Biochemist: A tryptophan stands out at this site on a DapH/DapD/GlmU-related protein from Pseudomonadota, our target for a nanobody. Both chains are numbered sequentially, with no antibody numbering scheme.

Target: MLRRFGARVGAEAHVHPSVRIAIPWKLTLGAQCAVGDRAVLYALGPITVGTRATVSQGAHLCAGTHDLALQHRPLVKAPISIGADAWIAADAFIGPGVTVGTGAVVGARAVVTKDVAERWIVAGNPARPIRKMEK

Starting nanobody: QVQLVEYGGGSVQAGGYLRLSCVASGSTSSIGAMGWYRQAPGKERELVASIRIYGIKRYADSVKGRFTISRDNAKNTVYLQMNSLKPEDTAVYYCAAILEDELFRRYWGQGTQVTVSS

Co-folded model of the target and the binder:
Amino acid sequence: MLRRFGARVGAEAHVHPSVRIAIPWKLTLGAQCAVGDRAVLYALGPITVGTRATVSQGAHLCAGTHDLALQHRPLVKAPISIGADAWIAADAFIGPGVTVGTGAVVGARAVVTKDVAERWIVAGNPARPIRKMEK
Amino acid sequence: QVQLVEYGGGSVQAGGYLRLSCVASGSTSSIGAMGWYRQAPGKERELVASIRIYGIKRYADSVKGRFTISRDNAKNTVYLQMNSLKPEDTAVYYCAAILEDELFRRYWGQGTQVTVSS
């Protein structure tokens, strides 16, 4: 159970057993969020996943550079914040220091190195804004 | 391409119940969400309920507590249990699906009529 390893886990959060978590004591999972098959939560900096957010299968939330094999760059440890109701689609990559806004959508296989505004859809590598979600 | 077929519509008296189902077929491996919309005559199509691939559910305020969405991923089927039906629930109900690789496009079924009489 993630709580035994120091993670803060909200009610009804669902984490697939195959999820890889480094440094679970820096991880906060909001109520009713979901983290899918084979996702990676590398919490060198703190990672917060908001209420009802979805982190789909194979997505990487990488709050540090060690797993990027960038031996000649300064170490970057910076928080990742996934807003409430946000959707990180399959195999997307979220880099250190990124805030994904409430209700934002990160497209499958997108590589996100900059903040994503609330309710915006971003896609591509590097990710670019596509359009704002309607409510 | 994903094709959606709704089942279970019909007529019922107020206070009654119905269960809708929607079967997805075709290229279903990347379905990230399924849900139900409805459109009454003279009104815009509105979200009723949705469910994401990992079970996260969302409901319109007008149906909260009365309707329950559920999903059978093995069958690519979504259900809508509609209890305590009211005449204002009368509409054509449409199944919708969103693929994770096409997040800005919705696939639609042809719709099924639900009629709730006083």
């Amino acid at each position: 159970m993630l709580r035994r390893f120091g993670a803060r886990v909200g009610a009804e959060a669902h984490v697939h057993p195959s999820v890889r978590i480094a440094i679970p004591w820096k991880l906060t999972l909001g109520a009713q969020c979901a983290v899918g098959d084979r996702a990676v939560l590398y919490a060198l900096g703190p990672i917060t996943v908001g209420t009802r957010a979805t982190v789909s299968q194979g997505a990487h939330l990488c709050a540090g550079t060690h797993d990027l094999a960038l031996q000649h760059r300064p170490l970057v440890k910076a928080p990742i914040s996934i807003g409430a109701d946000a959707w990180i689609a399959a195999d997307a990559f979220i880099g250190p220091g990124v805030t994904v806004g409430t209700g934002a959508v990160v497209g499958a296989r997108a590589v996100v190195t900059k903040d994503v505004a609330e309710r915006w859809i971003v896609a591509g590598n590097p990710a670019r804004p596509i359009r704002k979600m309607e409510k | 391409q994903v094709q959606l077929v709704e089942y279970g519509g019909g007529s019922v008296q107020a206070g009654g119940y119905l269960r809708l189902s929607c079967v997805a077929s075709g290229s279903t491996s990347s379905i990230g969400a399924m849900g139900w919309y409805r459109q009454a005559p003279g009104k815009e199509r509105e979200l009723v309920a949705s469910i994401r691939i990992y079970g996260i559910k969302r409901y319109a305020d007008s149906v909260k507590g009365r309707f329950t969405i559920s999903r059978d991923n093995a069958k690519n089927t979504v259900y809508l249990q509609m209890n305590s039906l009211k005449p204002e629930d009368t509409a054509v109900y449409y199944c919708a699906a969103i693929l994770e690789d096409e997040l800005f496009r919705r696939y639609w079924g042809q719709g099924t009529q639900v009629t709730v009489s006083s």

Structural biologist: That is target W87, initially touched by binder A33, R52, E100 and L103. None of these designs has been made or tested; structures and binding effects alike are predictions. Each step is compared with the template, the best design so far.

Biochemist: Does I53V/Y54L, in CDR2, leave predicted binding unchanged?

Structural biologist: No, it goes down, and no reliable pose emerges. Binder I53 only grazes target Q57, but Y54 lies against target A34, G36, T54 and S56 and hydrogen-bonds to Q57. Leucine lacks the ring and hydroxyl, a plausible cost, though the substitutions aren't separated.

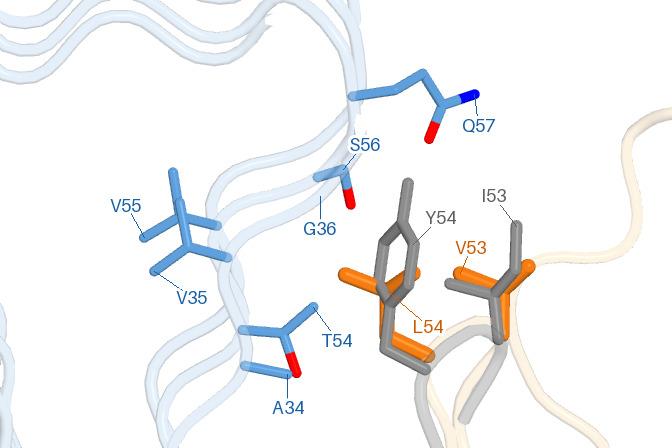
I53V/Y54L near target A34, T54 and Q57, with old side chains gray, new ones orange and target residues blue. Only one of the repeated predictions is pictured each time, with dashes for its possible hydrogen bonds; only those that persist from model to model count as bonds in the text.

Biochemist: Assume I56T is introduced. Is binding predicted to drop?

Structural biologist: No, it's predicted to rise. Isoleucine rests on target A34 and R52. Threonine keeps the R52 contact and hydrogen-bonds to the backbone of target Q32. That may outweigh binder Y54 losing its A34 contact and its bond to the Q57 backbone. This becomes the template.

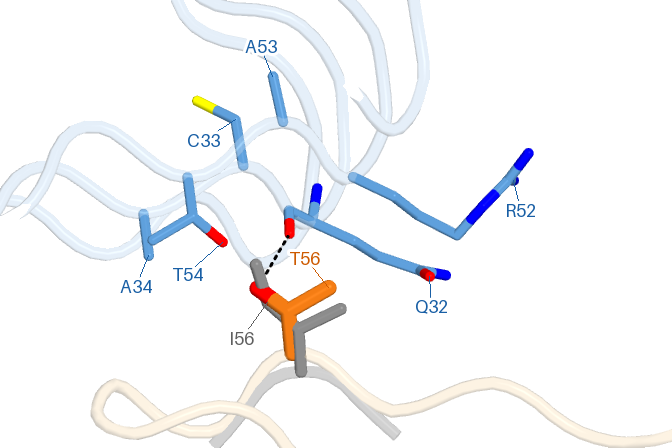
I56T beside target Q32, A34 and R52.

Biochemist: After T56D, how well should it bind?

Structural biologist: Probably far less well, with no dependable pose. A negative charge near target R52 sounds attractive, but aspartate can't donate a hydrogen bond as threonine's hydroxyl can, and it lacks the methyl for packing. Either could matter.

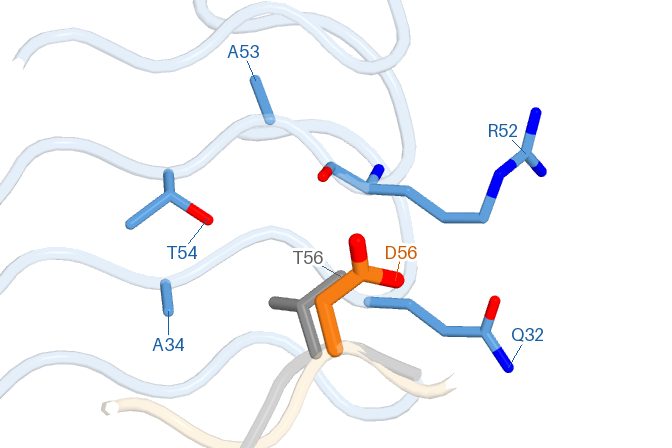
T56D beside target Q32 and R52.

Biochemist: A basic question: what does R52N do to predicted affinity?

Structural biologist: It reduces it sharply, leaving the pose uncertain. Binder R52, in CDR2, lies against target W87 and hydrogen-bonds to T54 and the backbone of D85 and A86. Asparagine is probably too short to span them.

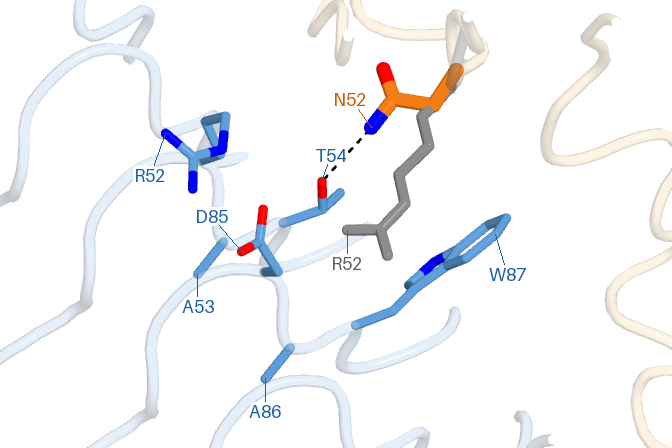
R52N near target T54, D85, A86 and W87.

Biochemist: Would I regret ordering G32Y, in CDR1?

Structural biologist: Not really; predicted binding is about the same. Glycine hardly reaches target W87, while tyrosine packs against W87 and T54 and hydrogen-bonds to T54. But binder A33 loses W87, and E100 loses its bond to target S56, so gains and losses may cancel. The template keeps glycine.

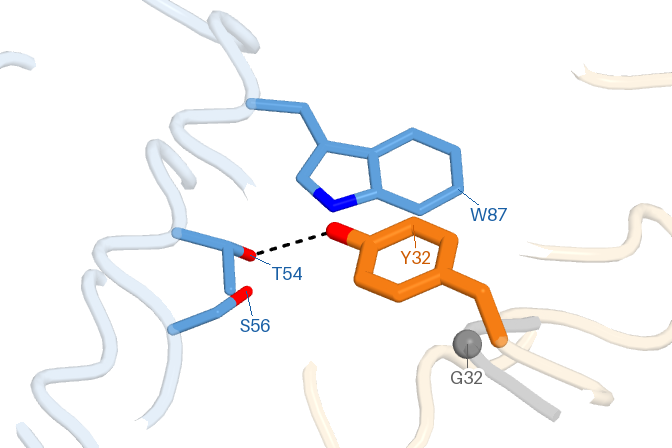
G32Y beside target T54 and W87.

Biochemist: Quick question: does Y54R/F104I improve predicted binding?

Structural biologist: No, it's far worse, with no trustworthy pose. Binder Y54 hydrogen-bonds to target Q57 and the D37 backbone, while F104, in CDR3, sits on target I121, I130 and R131. Both aromatic rings go at once, so I can't apportion the loss.

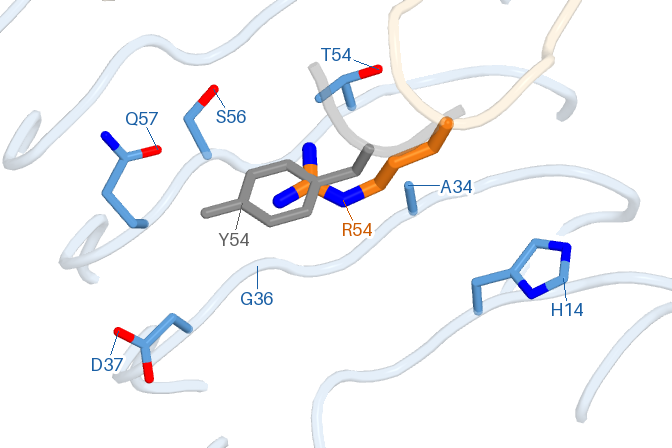
Y54R near target G36, D37, S56 and Q57.

Biochemist: Does I53T leave binding unchanged?

Structural biologist: No, it's predicted to fall. Isoleucine just brushes target S56 and Q57, and threonine makes no lasting contact. The contacts don't explain this; perhaps a larger nonpolar side chain supports the loop.

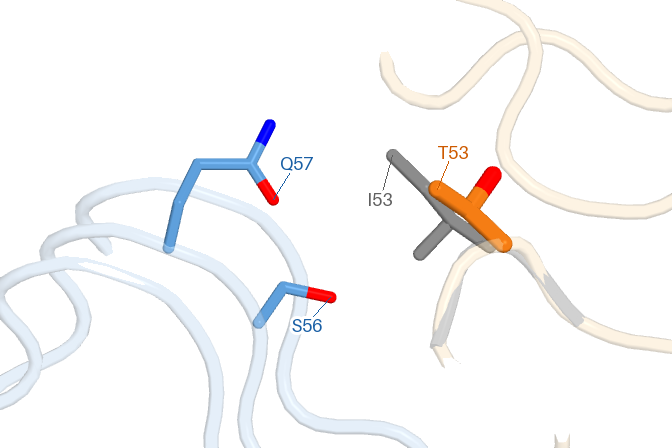
I53T near target S56 and Q57.

Biochemist: Suppose G32D goes in. Is binding predicted to drop?

Structural biologist: Yes, steeply, and no convincing pose remains. This position at the edge of target W87 tolerates tyrosine, so size alone is an unlikely cause. Placing a charge beside the ring may be the cost.

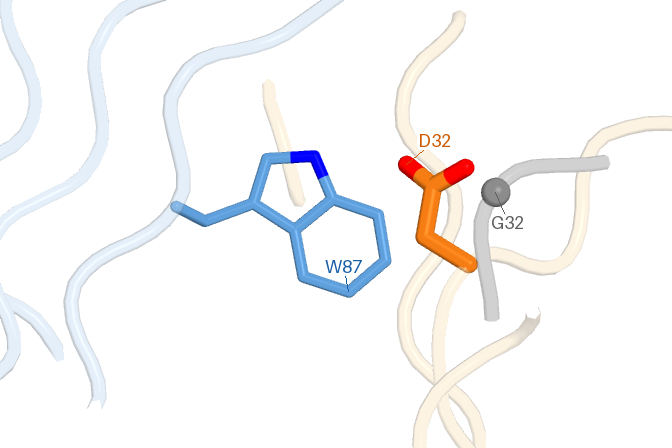
G32D beside target W87.

Biochemist: After R52P/E100Q, how well should it bind?

Structural biologist: Probably far less well, with the pose unresolved. Proline can't supply binder R52's hydrogen bonds and may distort CDR2. Binder E100, in CDR3, touches target W87 and bonds to S56 and the A90 backbone. Glutamine removes its charge, but that effect can't be read separately.

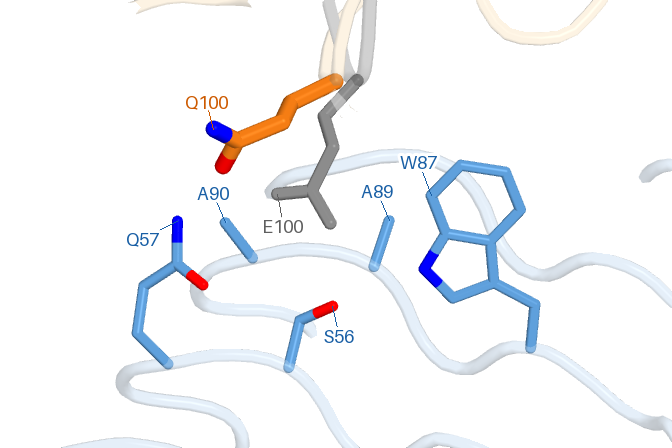
E100Q, laid onto the earlier design's pose, near target S56, W87 and A90.

Biochemist: What does R52L do to predicted affinity?

Structural biologist: It reduces it, though less than asparagine does. Leucine packs against target T54 and W87 but gives up arginine's hydrogen bonds. Binder T56 trades its bond to target Q32 for one to T54. Nonpolar packing seems to do only part of arginine's job.

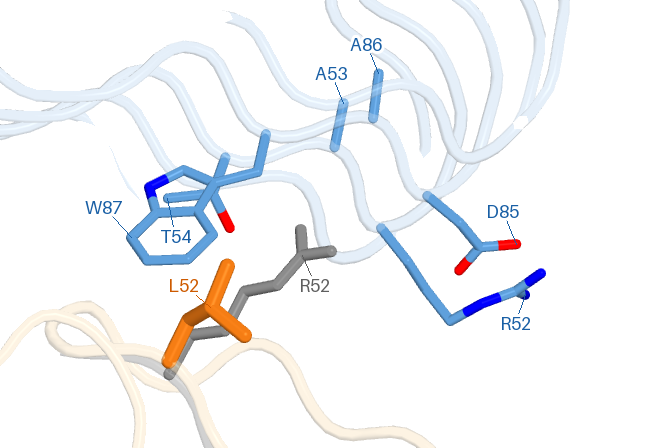
R52L near target T54, D85, A86 and W87.

Biochemist: Would I regret ordering G32R/R52G?

Structural biologist: Probably; predicted binding is far worse, without a credible pose. Glycine strips away binder R52's bonds and its contact with target W87. An arginine at position 32, which scarcely touches that ring as glycine, apparently can't compensate.

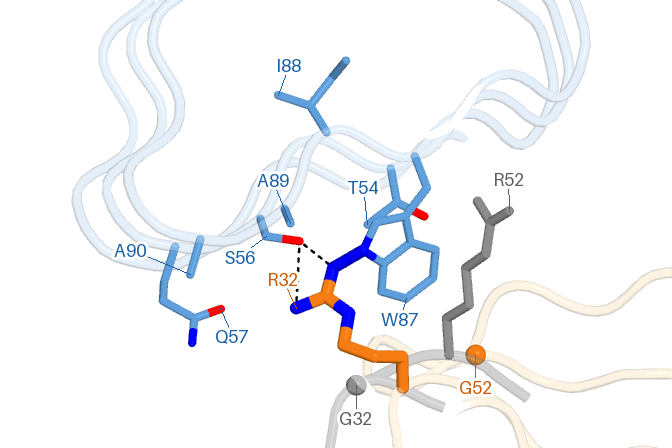
G32R/R52G near target T54, S56 and W87.

Biochemist: Quickly, does I53L/E100V make it bind better?

Structural biologist: Yes, predicted binding goes up. Binder L53 has no stable target contact. Valine keeps glutamate's contact with target W87 while losing the bonds to S56 and A90. Binder L103 leaves target V105 and gains a backbone hydrogen bond to R131, though binder R58 now nears the like-charged target R52. Removing a charge beside W87 may help, but neither substitution is isolated. Both enter the template.

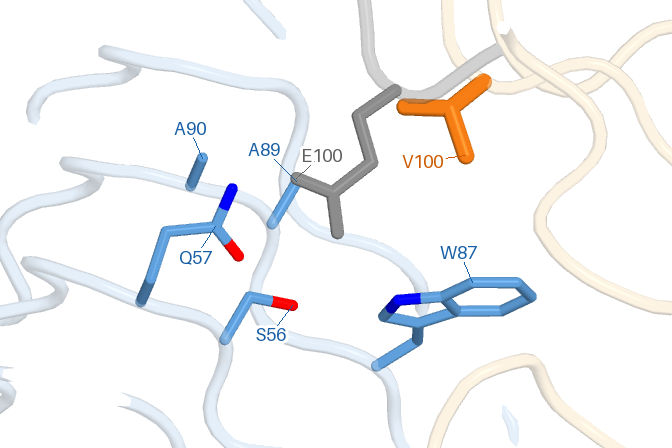
E100V near target S56, W87 and A90.

Biochemist: Does R52Y/R105Q leave predicted binding unchanged?

Structural biologist: No, it falls a long way, and the pose is unreliable. Binder R105, in CDR3, only skims target R131. I suspect position 52 more, since tyrosine can't reproduce arginine's bonds to target T54, D85 and A86, but R105Q could contribute.

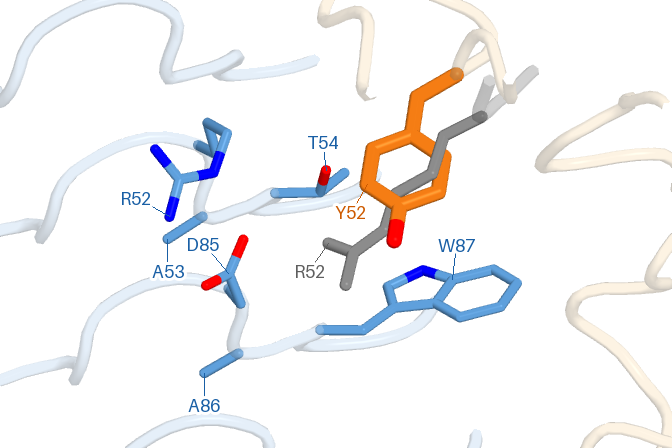
R52Y near target T54, D85, A86 and W87.

Biochemist: Assume A33G/L53I is introduced. Is binding predicted to drop?

Structural biologist: No, it's predicted to rise. Binder A33, in CDR1, rests on target W87, which glycine only grazes. Neither residue at binder position 53 holds a target contact. The contacts don't account for the gain, though the loops may settle more easily. Both substitutions carry forward.

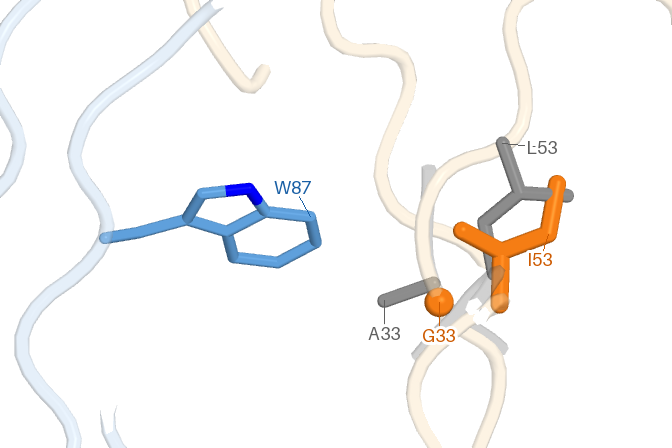
A33G/L53I near target W87.

Biochemist: After V100E/L103V, how well should it bind?

Structural biologist: Probably less well. Binder V100 by now hardly touches target W87; glutamate packs there and restores the bonds to S56 and A90. V103 lies against target W87, V105 and G107 but lacks leucine's backbone bond to R131. Binder F104 also loses target W87 and A89. Those losses may outweigh the gains, and the template stays.

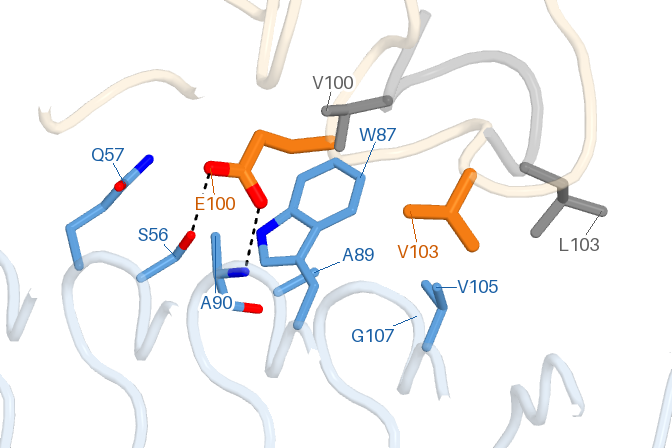
V100E/L103V near target S56, W87, A90 and V105.

Biochemist: Which design comes out best overall?

Structural biologist: The one carrying A33G/I56T/E100V, with I53 restored. It is predicted to bind far better than the start, with moderate confidence in the interface.

Final nanobody: QVQLVEYGGGSVQAGGYLRLSCVASGSTSSIGGMGWYRQAPGKERELVASIRIYGTKRYADSVKGRFTISRDNAKNTVYLQMNSLKPEDTAVYYCAAILVDELFRRYWGQGTQVTVSS

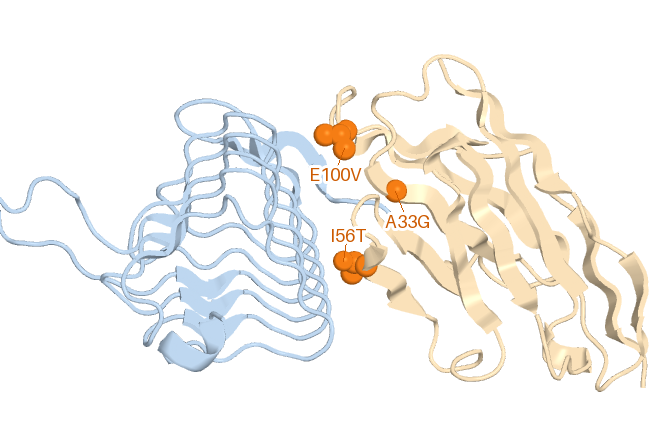
The final complex, with the target pale blue, the binder pale orange and side chains that differ from the start as orange spheres.

Biochemist: So what does this target want from a binder?

Structural biologist: The predictions favor arginine at binder position 52, lying on target W87 and bonding to T54 and the backbone of R52, D85 and A86. Every design replacing it fares worse. They also favor a small, neutral hydrogen-bonding residue at 56, with threonine reaching the backbone of target Q32.

The best model keeps aromatics at binder 54 and 104, although neither is varied alone. Y54 meets target A34, T54 and Q57, and F104 covers target W87, A89, V105 and M133. The backbones of binder L103 and F104 bond to target R131, and binder R106 to the backbone of target E134 and K135.

Glycine at binder 33 and valine at 100 are favored, but only as parts of paired substitutions. The predictions argue against aspartate at 32 or 56, threonine at 53, and assuming that extra contacts mean better binding.